Engineer: The target is a bacterial thiamine-phosphate synthase: MSLHRHAEKCRWGIYVILDRYLAKKSHLEIAREVIAGGARVIQLRDKHASRSELVEIGRELRQLTRAAGVTFIVNDYPEVAVEVDADGVHLGQEDRAVHEARQLVGRDKIVGLSTHTLDQALAAMELPVDYIGVGPVYATSTKENPWPVVGVELVRKVKKRVALPIVAIGGITEQCIPELVAAGADNVAMIGELMRAAHLREKMESLVQTFENAKALFEQQPGAR

The starting design is a 93-residue minibinder: DDDDDDDDDEREKRRKAKKALNKVWKKLVKEYKKIAKAIRKNEDLYEAFREVMFFILLAYTESKDNPKKLKKAIKLFKKVIKAFKKYVKKEKN

Structure prediction before any mutation:
């Protein structure tokens, strides 16, 4: 059986990570606006919510994302992903966590894994995951990220050696998107710049268009370098 | 209280102008792909073409909220397309 059963489905473009505290709006309000703006994937991430609160929020988001045909990912908590019937879960670096998460969510759910070095990205090919995060690509203001800035060059190196879909993450603004797509990112994660936008729907439309413009210019053909 | 209505009008005008310019941009991307295919075996030229187009894309991206700047980026794209079409034609002769 393939370790990476759902990898082909993990090419969304703009990867939206919700943050109600930056947006000063509920997760559901944010989700409606970004879906209307063209989001194809949404991750629930809320460090201050209890597990029961995450489940309540997740059930509402699941209904919305299912109706819209949008992929729904839960951050950190495979048990929450199962309980709300999310499409998948995203994890930090731990082999034990990956195998345990896969066992909990089953074979039909998406599992994503954060990576911060080429060695971690290479190792992910031997794990039952469907996509990898690569980052933090640029500096972020959070002290909660223990990993150093890895730069766009890591995205290039990973793209050459690792077949899994890439989500570039960390400190990304709209202006960064052309560089990351040219480097081989299949997806670009958006948090701060999107969440802080005065008009979420319009900002999301802009991000999608910027990604599509870059993809149209720099998409590699089969057999090309 | 009237400022909100004027701001919405101006925002909508800019949105419509950006949308119209992006349609022109998409047509130029089709021309780019045609040229890129024609020159891809000349690796130095192909890489030079991609590098120029990367900078044009950056200029376009930075100008998204200003229709005048977007028009300038599109004009530059058109000039680059014209120059490379001319070069491709010369190489076939």
């Amino acid at each position: 059986m393939s370790l990476h059963r759902h990898a082909e489905k993990c090419r969304w473009g703009i990867y939206v990570i919700l943050d109600r505290y930056l947006a000063k709006k509920s997760h559901l309000e944010i989700a409606r606006e970004v879906i209307a703006g063209g989001a194809r994937v949404i991750q629930l991430r809320d460090k201050h919510a209890s597990r029961s609160e995450l489940v309540e929020i997740g059930r509402e988001l699941r209904q919305l994302t299912r109706a819209a045909g949008v992929t729904f990912i839960v951050n950190d908590y495979p048990e929450v992903a199962v309980e709300v019937d999310a499409d998948g879960v995203h994890l930090g670096q731990e082999d034990r966590a990956v195998h345990e998460a896969r066992q909990l969510v089953g074979r039909d759910k998406i599992v994503g894994l954060s990576t911060h070095t080429l060695d971690q990205a290479l190792a992910a090919m031997e794990l039952p995951v469907d996509y990898i995060g690569v980052g933090p690509v640029y500096a972020t203001s959070t002290k909660e990220n223990p990993w150093p800035v890895v730069g766009v060059e890591l995205v290039r190196k990973v793209k050459k050696r690792v077949a899994l879909p890439i989500v570039a993450i960390g400190g990304i603004t709209e202006q960064c998107i052309p560089e990351l797509v040219a480097a081989g990112a299949d997806n670009v994660a958006m948090i701060g710049e999107l969440m802080r936008a005065a008009h979420l729907r319009e900002k999301m439309e802009s991000l999608v268009q910027t990604f599509e413009n870059a993809k149209a210019l720099f998409e590699q053909q089969p057999g090309a370098r | 209280d009237d400022d909100d209505d004027d701001d919405d009008d101006e925002r909508e005008k800019r949105r419509k102008a950006k949308k119209a310019l992006n349609k022109v941009w998409k047509k130029l991307v089709k021309e780019y792909k045609k040229i890129a295919k024609a020159i891809r075996k000349n690796e130095d030229l192909y890489e030079a073409f991609r590098e120029v187009m990367f900078f044009i894309l950056l200029a376009y991206t930075e100008s998204k909220d200003n229709p005048k700047k977007l028009k300038k980026a599109i004009k530059l794209f058109k000039k680059v397309i014209k120059a490379f079409k001319k070069y491709v034609k010369k190489e076939k002769n």

How does it sit?

Analyst: All structures and binding outcomes here are computed predictions, not measurements. Two binder helices lie against a helical patch of the target. Helix 1 runs from target His199 and Glu202 along to Leu217. Helix 2 covers target Glu174, Gln175, Pro178, Ala214, Leu217 and Phe218.

Engineer: What's the predicted verdict on V29I, in helix 1?

Analyst: Unfavorable: weaker predicted binding. Binder Val29 grazes target Ala216, and isoleucine only brushes Ala216 and Asn213, while binder Met53 gains contact with target Leu217. These contacts don't explain the loss. The starting design remains the current lead.

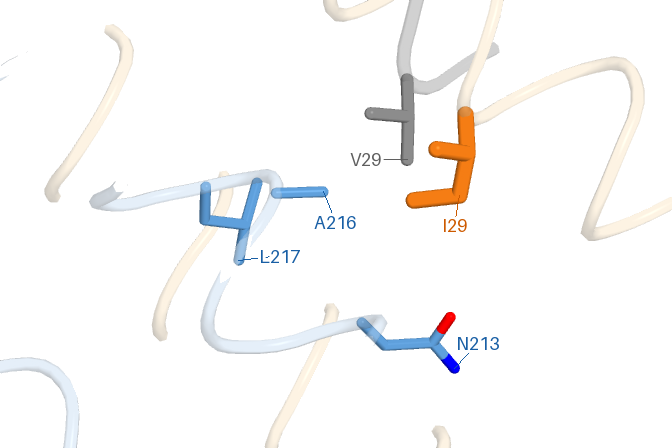
V29I with target Asn213, Ala216 and Leu217, showing the old side chain in gray, the new in orange and target residues in blue. These views use one predicted model apiece and draw its polar contacts as dashes; some don't hold up in repeat predictions, and the text doesn't count them.

Engineer: Is L57D, in helix 2, predicted to bind more tightly than the current lead?

Analyst: No, far less tightly. Binder Leu57 nestles among target Pro178, Asn213, Ala214, Leu217 and Phe218, whereas the variant has no reliable placement. Burying a charge in that largely nonpolar patch is probably too costly.

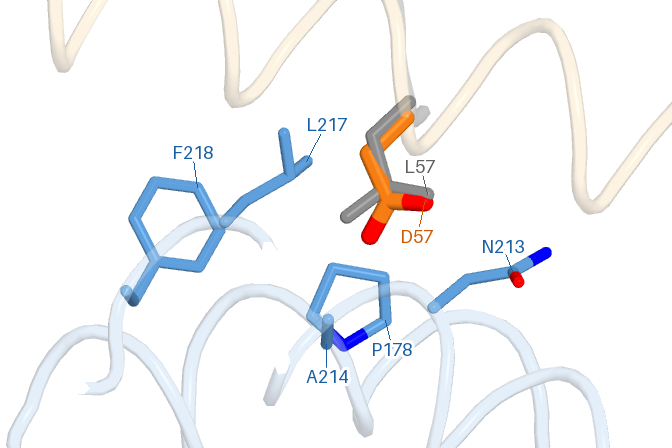
L57D with target Pro178, Ala214, Leu217 and Phe218.

Engineer: Would R15E be expected to outcompete the current lead?

Analyst: Plausibly not; they look evenly matched. Binder Arg15, in helix 1, rests against target Glu202. Glutamate puts like charges together, so the tolerance suggests this contact matters little.

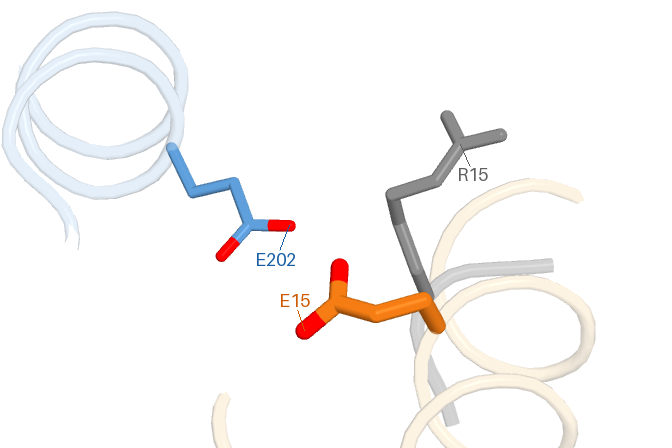
R15E with target Glu202.

Engineer: Does K26Y gain or lose predicted affinity?

Analyst: Neither. Binder Lys26, in helix 1, skims target Gln209. Tyrosine lies against it and hydrogen-bonds to both Gln209 and Asn213, but those bonds may merely replace bonds to water.

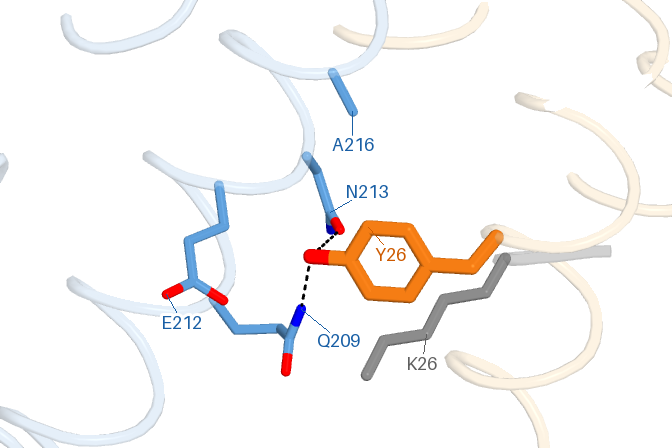
K26Y with target Gln209, Glu212, Asn213 and Ala216.

Engineer: After R11F/T61V/K64L, is modelled binding more or less avid?

Analyst: More avid, it seems, and this becomes the current lead. Binder Arg11 and Lys64 give up salt bridges to target Glu202 and Glu174, respectively; the phenylalanine leans on Glu202, and the leucine makes only glancing contacts. In helix 2, binder Val61 keeps threonine's contacts with target Glu174 and Gln175 and adds Pro178, which plausibly suits a methyl better than a hydroxyl. Binder Arg14 also picks up a salt bridge to target Glu202. No single substitution can take the credit.

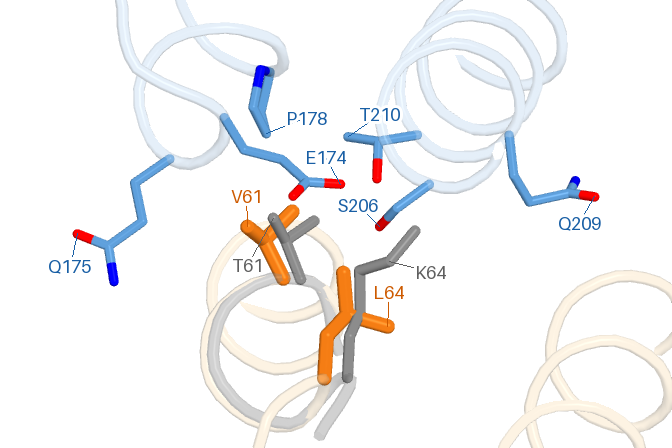
T61V/K64L with target Glu174, Gln175, Pro178, Ser206 and Thr210.

Engineer: With R50Y/L57K/L64T, does predicted binding go down?

Analyst: Yes, sharply, and no dependable bound arrangement emerges. In the current lead, binder Arg50 meets target Phe218, binder Leu57 covers target Pro178, Ala214 and Leu217, and binder Leu64 hardly engages. Another charge at position 57 is the likely culprit, though this step doesn't isolate it.

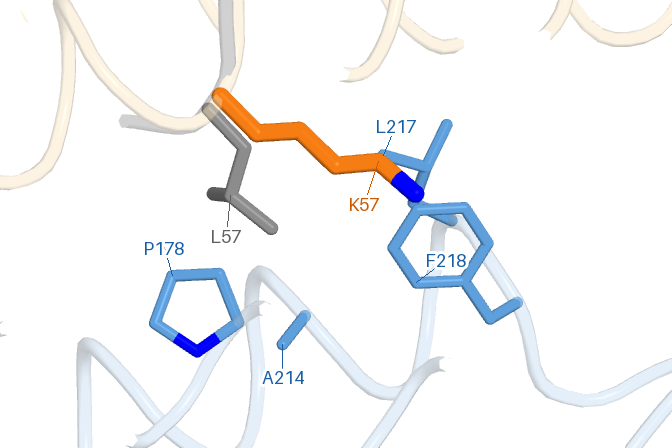
L57K laid onto the earlier design's pose, with target Pro178, Ala214, Leu217 and Phe218.

Engineer: What's the verdict on V61L?

Analyst: Unfavorable: weaker computed binding. Leucine keeps valine's partners and reaches target Thr210, but the salt bridge from binder Arg14 to target Glu202 disappears, as does a hydrogen bond from binder Tyr46 to target Gln221. The extra bulk may shift how the binder sits.

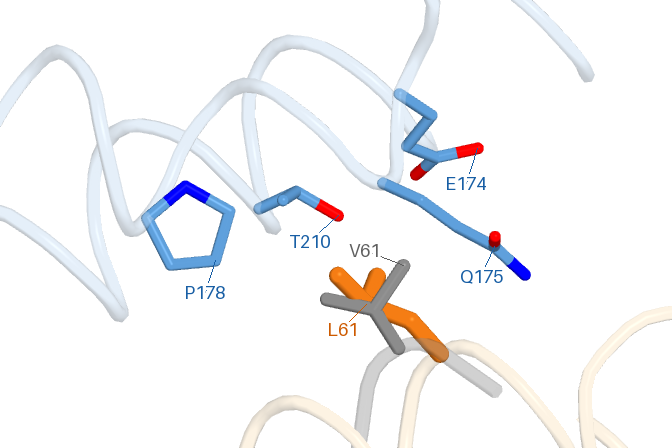
V61L with target Glu174, Gln175, Pro178 and Thr210.

Engineer: Is E43D predicted to bind more tightly than the current lead?

Analyst: Yes, more tightly, so it carries forward. Neither side chain at this helix 2 position holds a contact with the target. Elsewhere, binder Phe11 meets target His199 and binder Trp25 hydrogen-bonds to target Asn213. The effect is presumably indirect, and its cause is unclear.

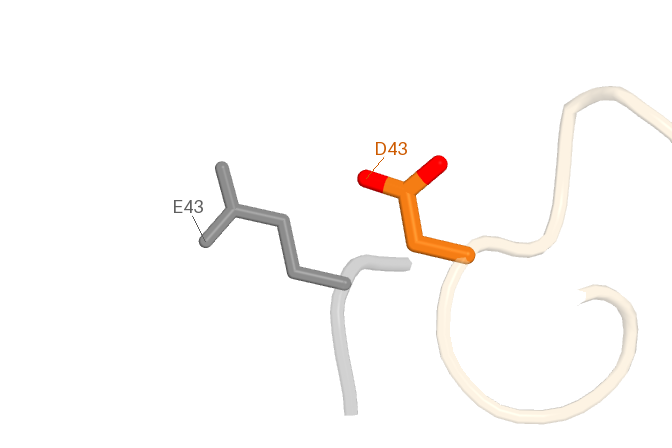
E43D, with no target residue near enough to draw.

Engineer: Would L57Y be expected to outcompete the current lead?

Analyst: No, it would plausibly lose by a wide margin. Leucine fits against target Pro178, Asn213, Ala214 and Leu217, but with tyrosine the binder cannot be placed with any certainty. Tyrosine is uncharged, so size and shape probably matter here too.

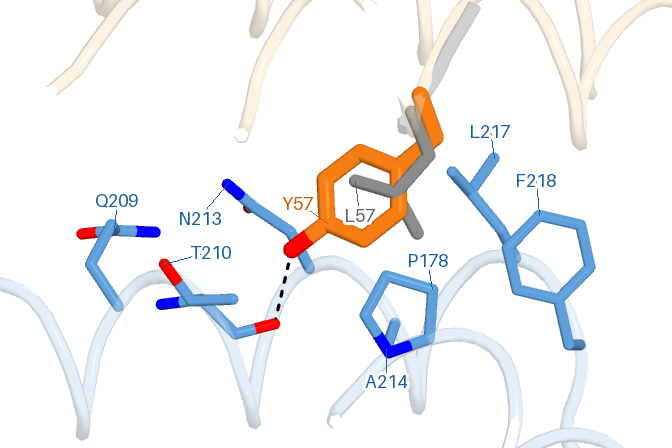
L57Y with target Pro178, Asn213, Ala214, Leu217 and Phe218.

Engineer: Does W25F, in helix 1, gain or lose?

Analyst: It gains predicted affinity and becomes the current lead. Phenylalanine gives up tryptophan's hydrogen bond to target Asn213 but still presses on Asn213 and Leu217, while binder Leu57 gains target Phe218. The smaller ring may let the helices settle better.

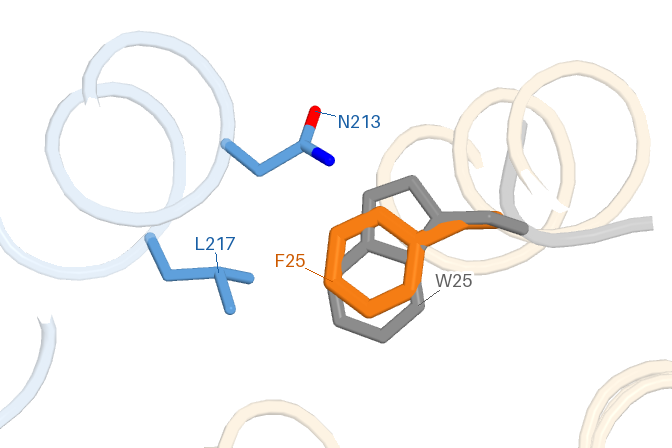
W25F with target Asn213 and Leu217.

Engineer: After V29I on this background, is modelled binding more or less avid?

Analyst: More avid, it seems, and the substitution stays. Binder Val29 rests on target Leu217 alone, whereas isoleucine spans Asn213, Ala216 and Leu217. The same change hurt the starting design, so intervening substitutions, perhaps W25F one turn away, may have positioned the extra carbon usefully.

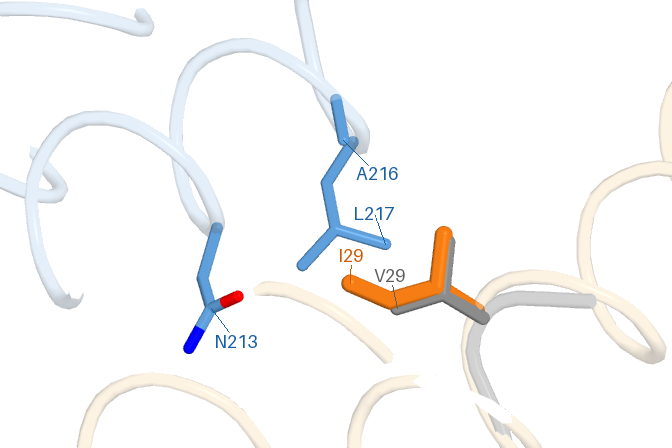
V29I with target Asn213, Ala216 and Leu217.

Engineer: With M53W, in helix 2, does predicted binding go down?

Analyst: Yes, a long way. Tryptophan touches target Leu217 as methionine does, but binder Phe25 loses target Leu217 and binder Phe54 loses target Phe218. The large ring probably wedges its neighbors off the hydrophobic patch.

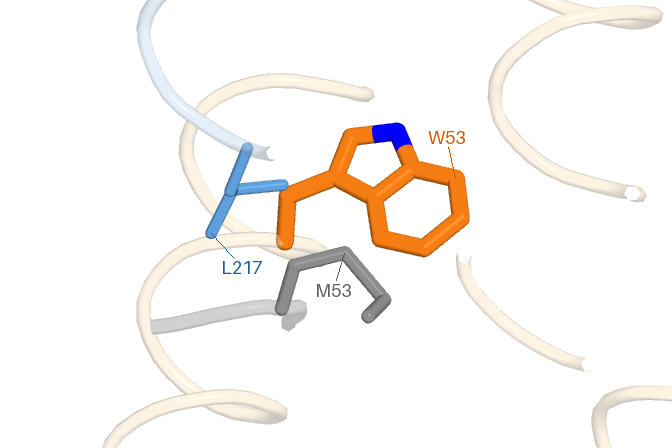
M53W with target Leu217.

Engineer: What's the verdict on F54L, next along that helix?

Analyst: Indifferent: no real change in predicted binding, so binder Phe54 stays. Leucine drops target Glu179 but retains Pro178 and Phe218, suggesting that nonpolar coverage matters more here than an aromatic ring.

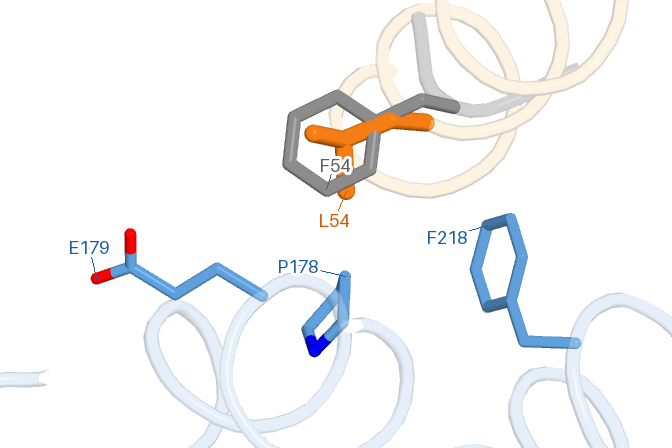
F54L with target Pro178, Glu179 and Phe218.

Engineer: Is F11N predicted to bind more tightly than the current lead?

Analyst: No, about as tightly. By now binder Phe11 only grazes target Glu202, and asparagine makes no lasting contact. Phenylalanine remains, but this helix 1 position looks peripheral.

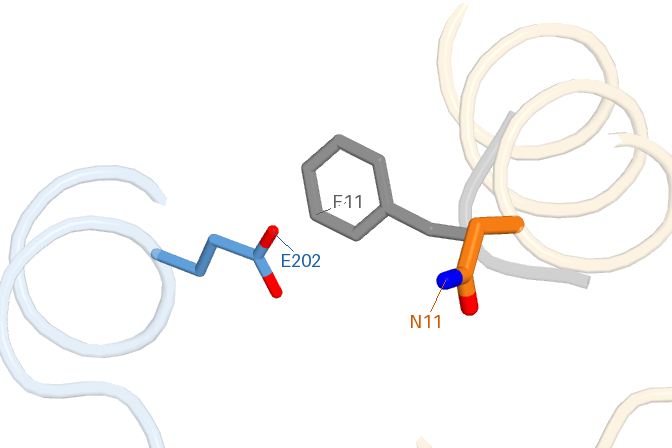
F11N with target Glu202.

Engineer: Would M53L be expected to outcompete the current lead?

Analyst: Plausibly not; they look level, and binder Met53 stays. Leucine keeps target Leu217 and adds Phe218, while helix 1 picks up target Gln220, all without evident benefit. Unlike tryptophan, a side chain near methionine's size seems to fit.

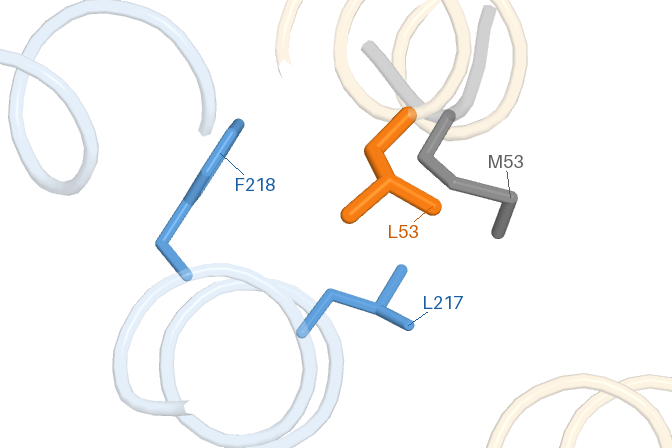
M53L with target Leu217 and Phe218.

Engineer: Does K26Q/K33R/Y60F gain or lose?

Analyst: It loses a great deal of predicted affinity. Binder Gln26 adds a hydrogen bond to target Asn213, and binder Arg33, like lysine, just brushes target Ala216. In helix 2, binder Tyr60 sits on target Thr210 and hydrogen-bonds to Asn213, whereas phenylalanine scarcely reaches either. The missing hydroxyl is a reasonable suspect, but this step cannot separate the substitutions.

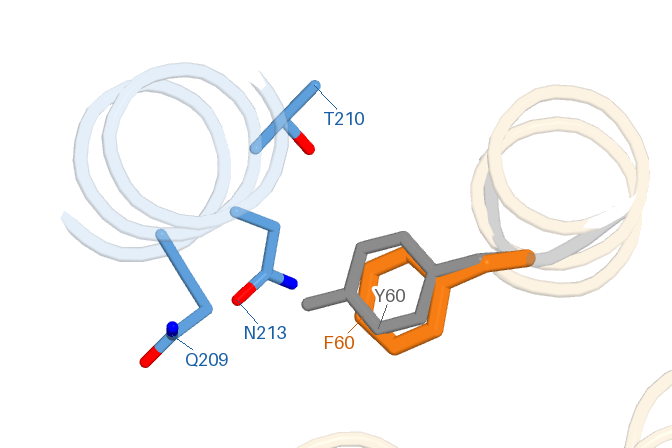
Y60F with target Gln209, Thr210 and Asn213.

Engineer: After F25S, is modelled binding more or less avid?

Analyst: Far less avid, it seems, with no trustworthy placement on the target. Binder Phe25 covers target Asn213 and Leu217, as tryptophan did. Serine is probably too small and polar to do that job.

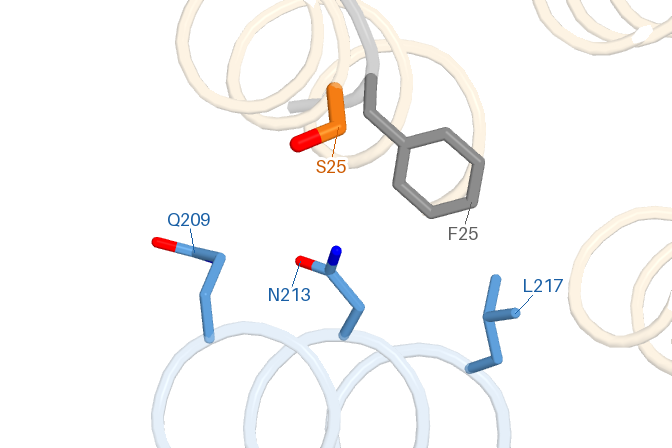
F25S with target Gln209, Asn213 and Leu217.

Engineer: Which design comes out best overall?

Analyst: The one carrying R11F/W25F/V29I/E43D/T61V/K64L, which has a confidently modelled interface and is predicted to bind far better than the start. Its sequence is: DDDDDDDDDEFEKRRKAKKALNKVFKKLIKEYKKIAKAIRKNDDLYEAFREVMFFILLAYVESLDNPKKLKKAIKLFKKVIKAFKKYVKKEKN

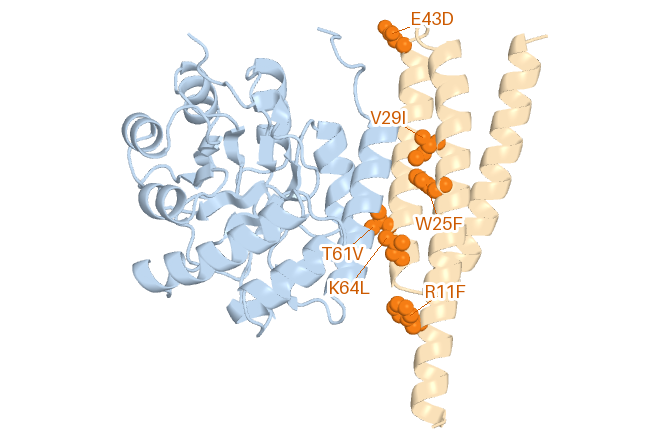
The final complex, with the target pale blue, the binder pale orange and side chains that differ from the start as orange spheres.

Engineer: What does this target want from a binder?

Analyst: The predictions favor closely fitted nonpolar side chains over target Pro178, Ala214, Leu217 and Phe218. On binder helix 2, that means leucine at 57, methionine or leucine at 53, phenylalanine or leucine at 54, and valine rather than leucine at 61. Binder Tyr60, with its hydrogen bond to target Asn213, looks worth keeping. On helix 1, they favor phenylalanine at 25 and, in that setting, isoleucine at 29.

They disfavor charge or tyrosine at binder position 57, tryptophan's bulk at 53 and a small polar residue at 25. Single substitutions at 11, 15 and 26 make little predicted difference, so fit at the hydrophobic center appears to matter more than extra contacts around its edge.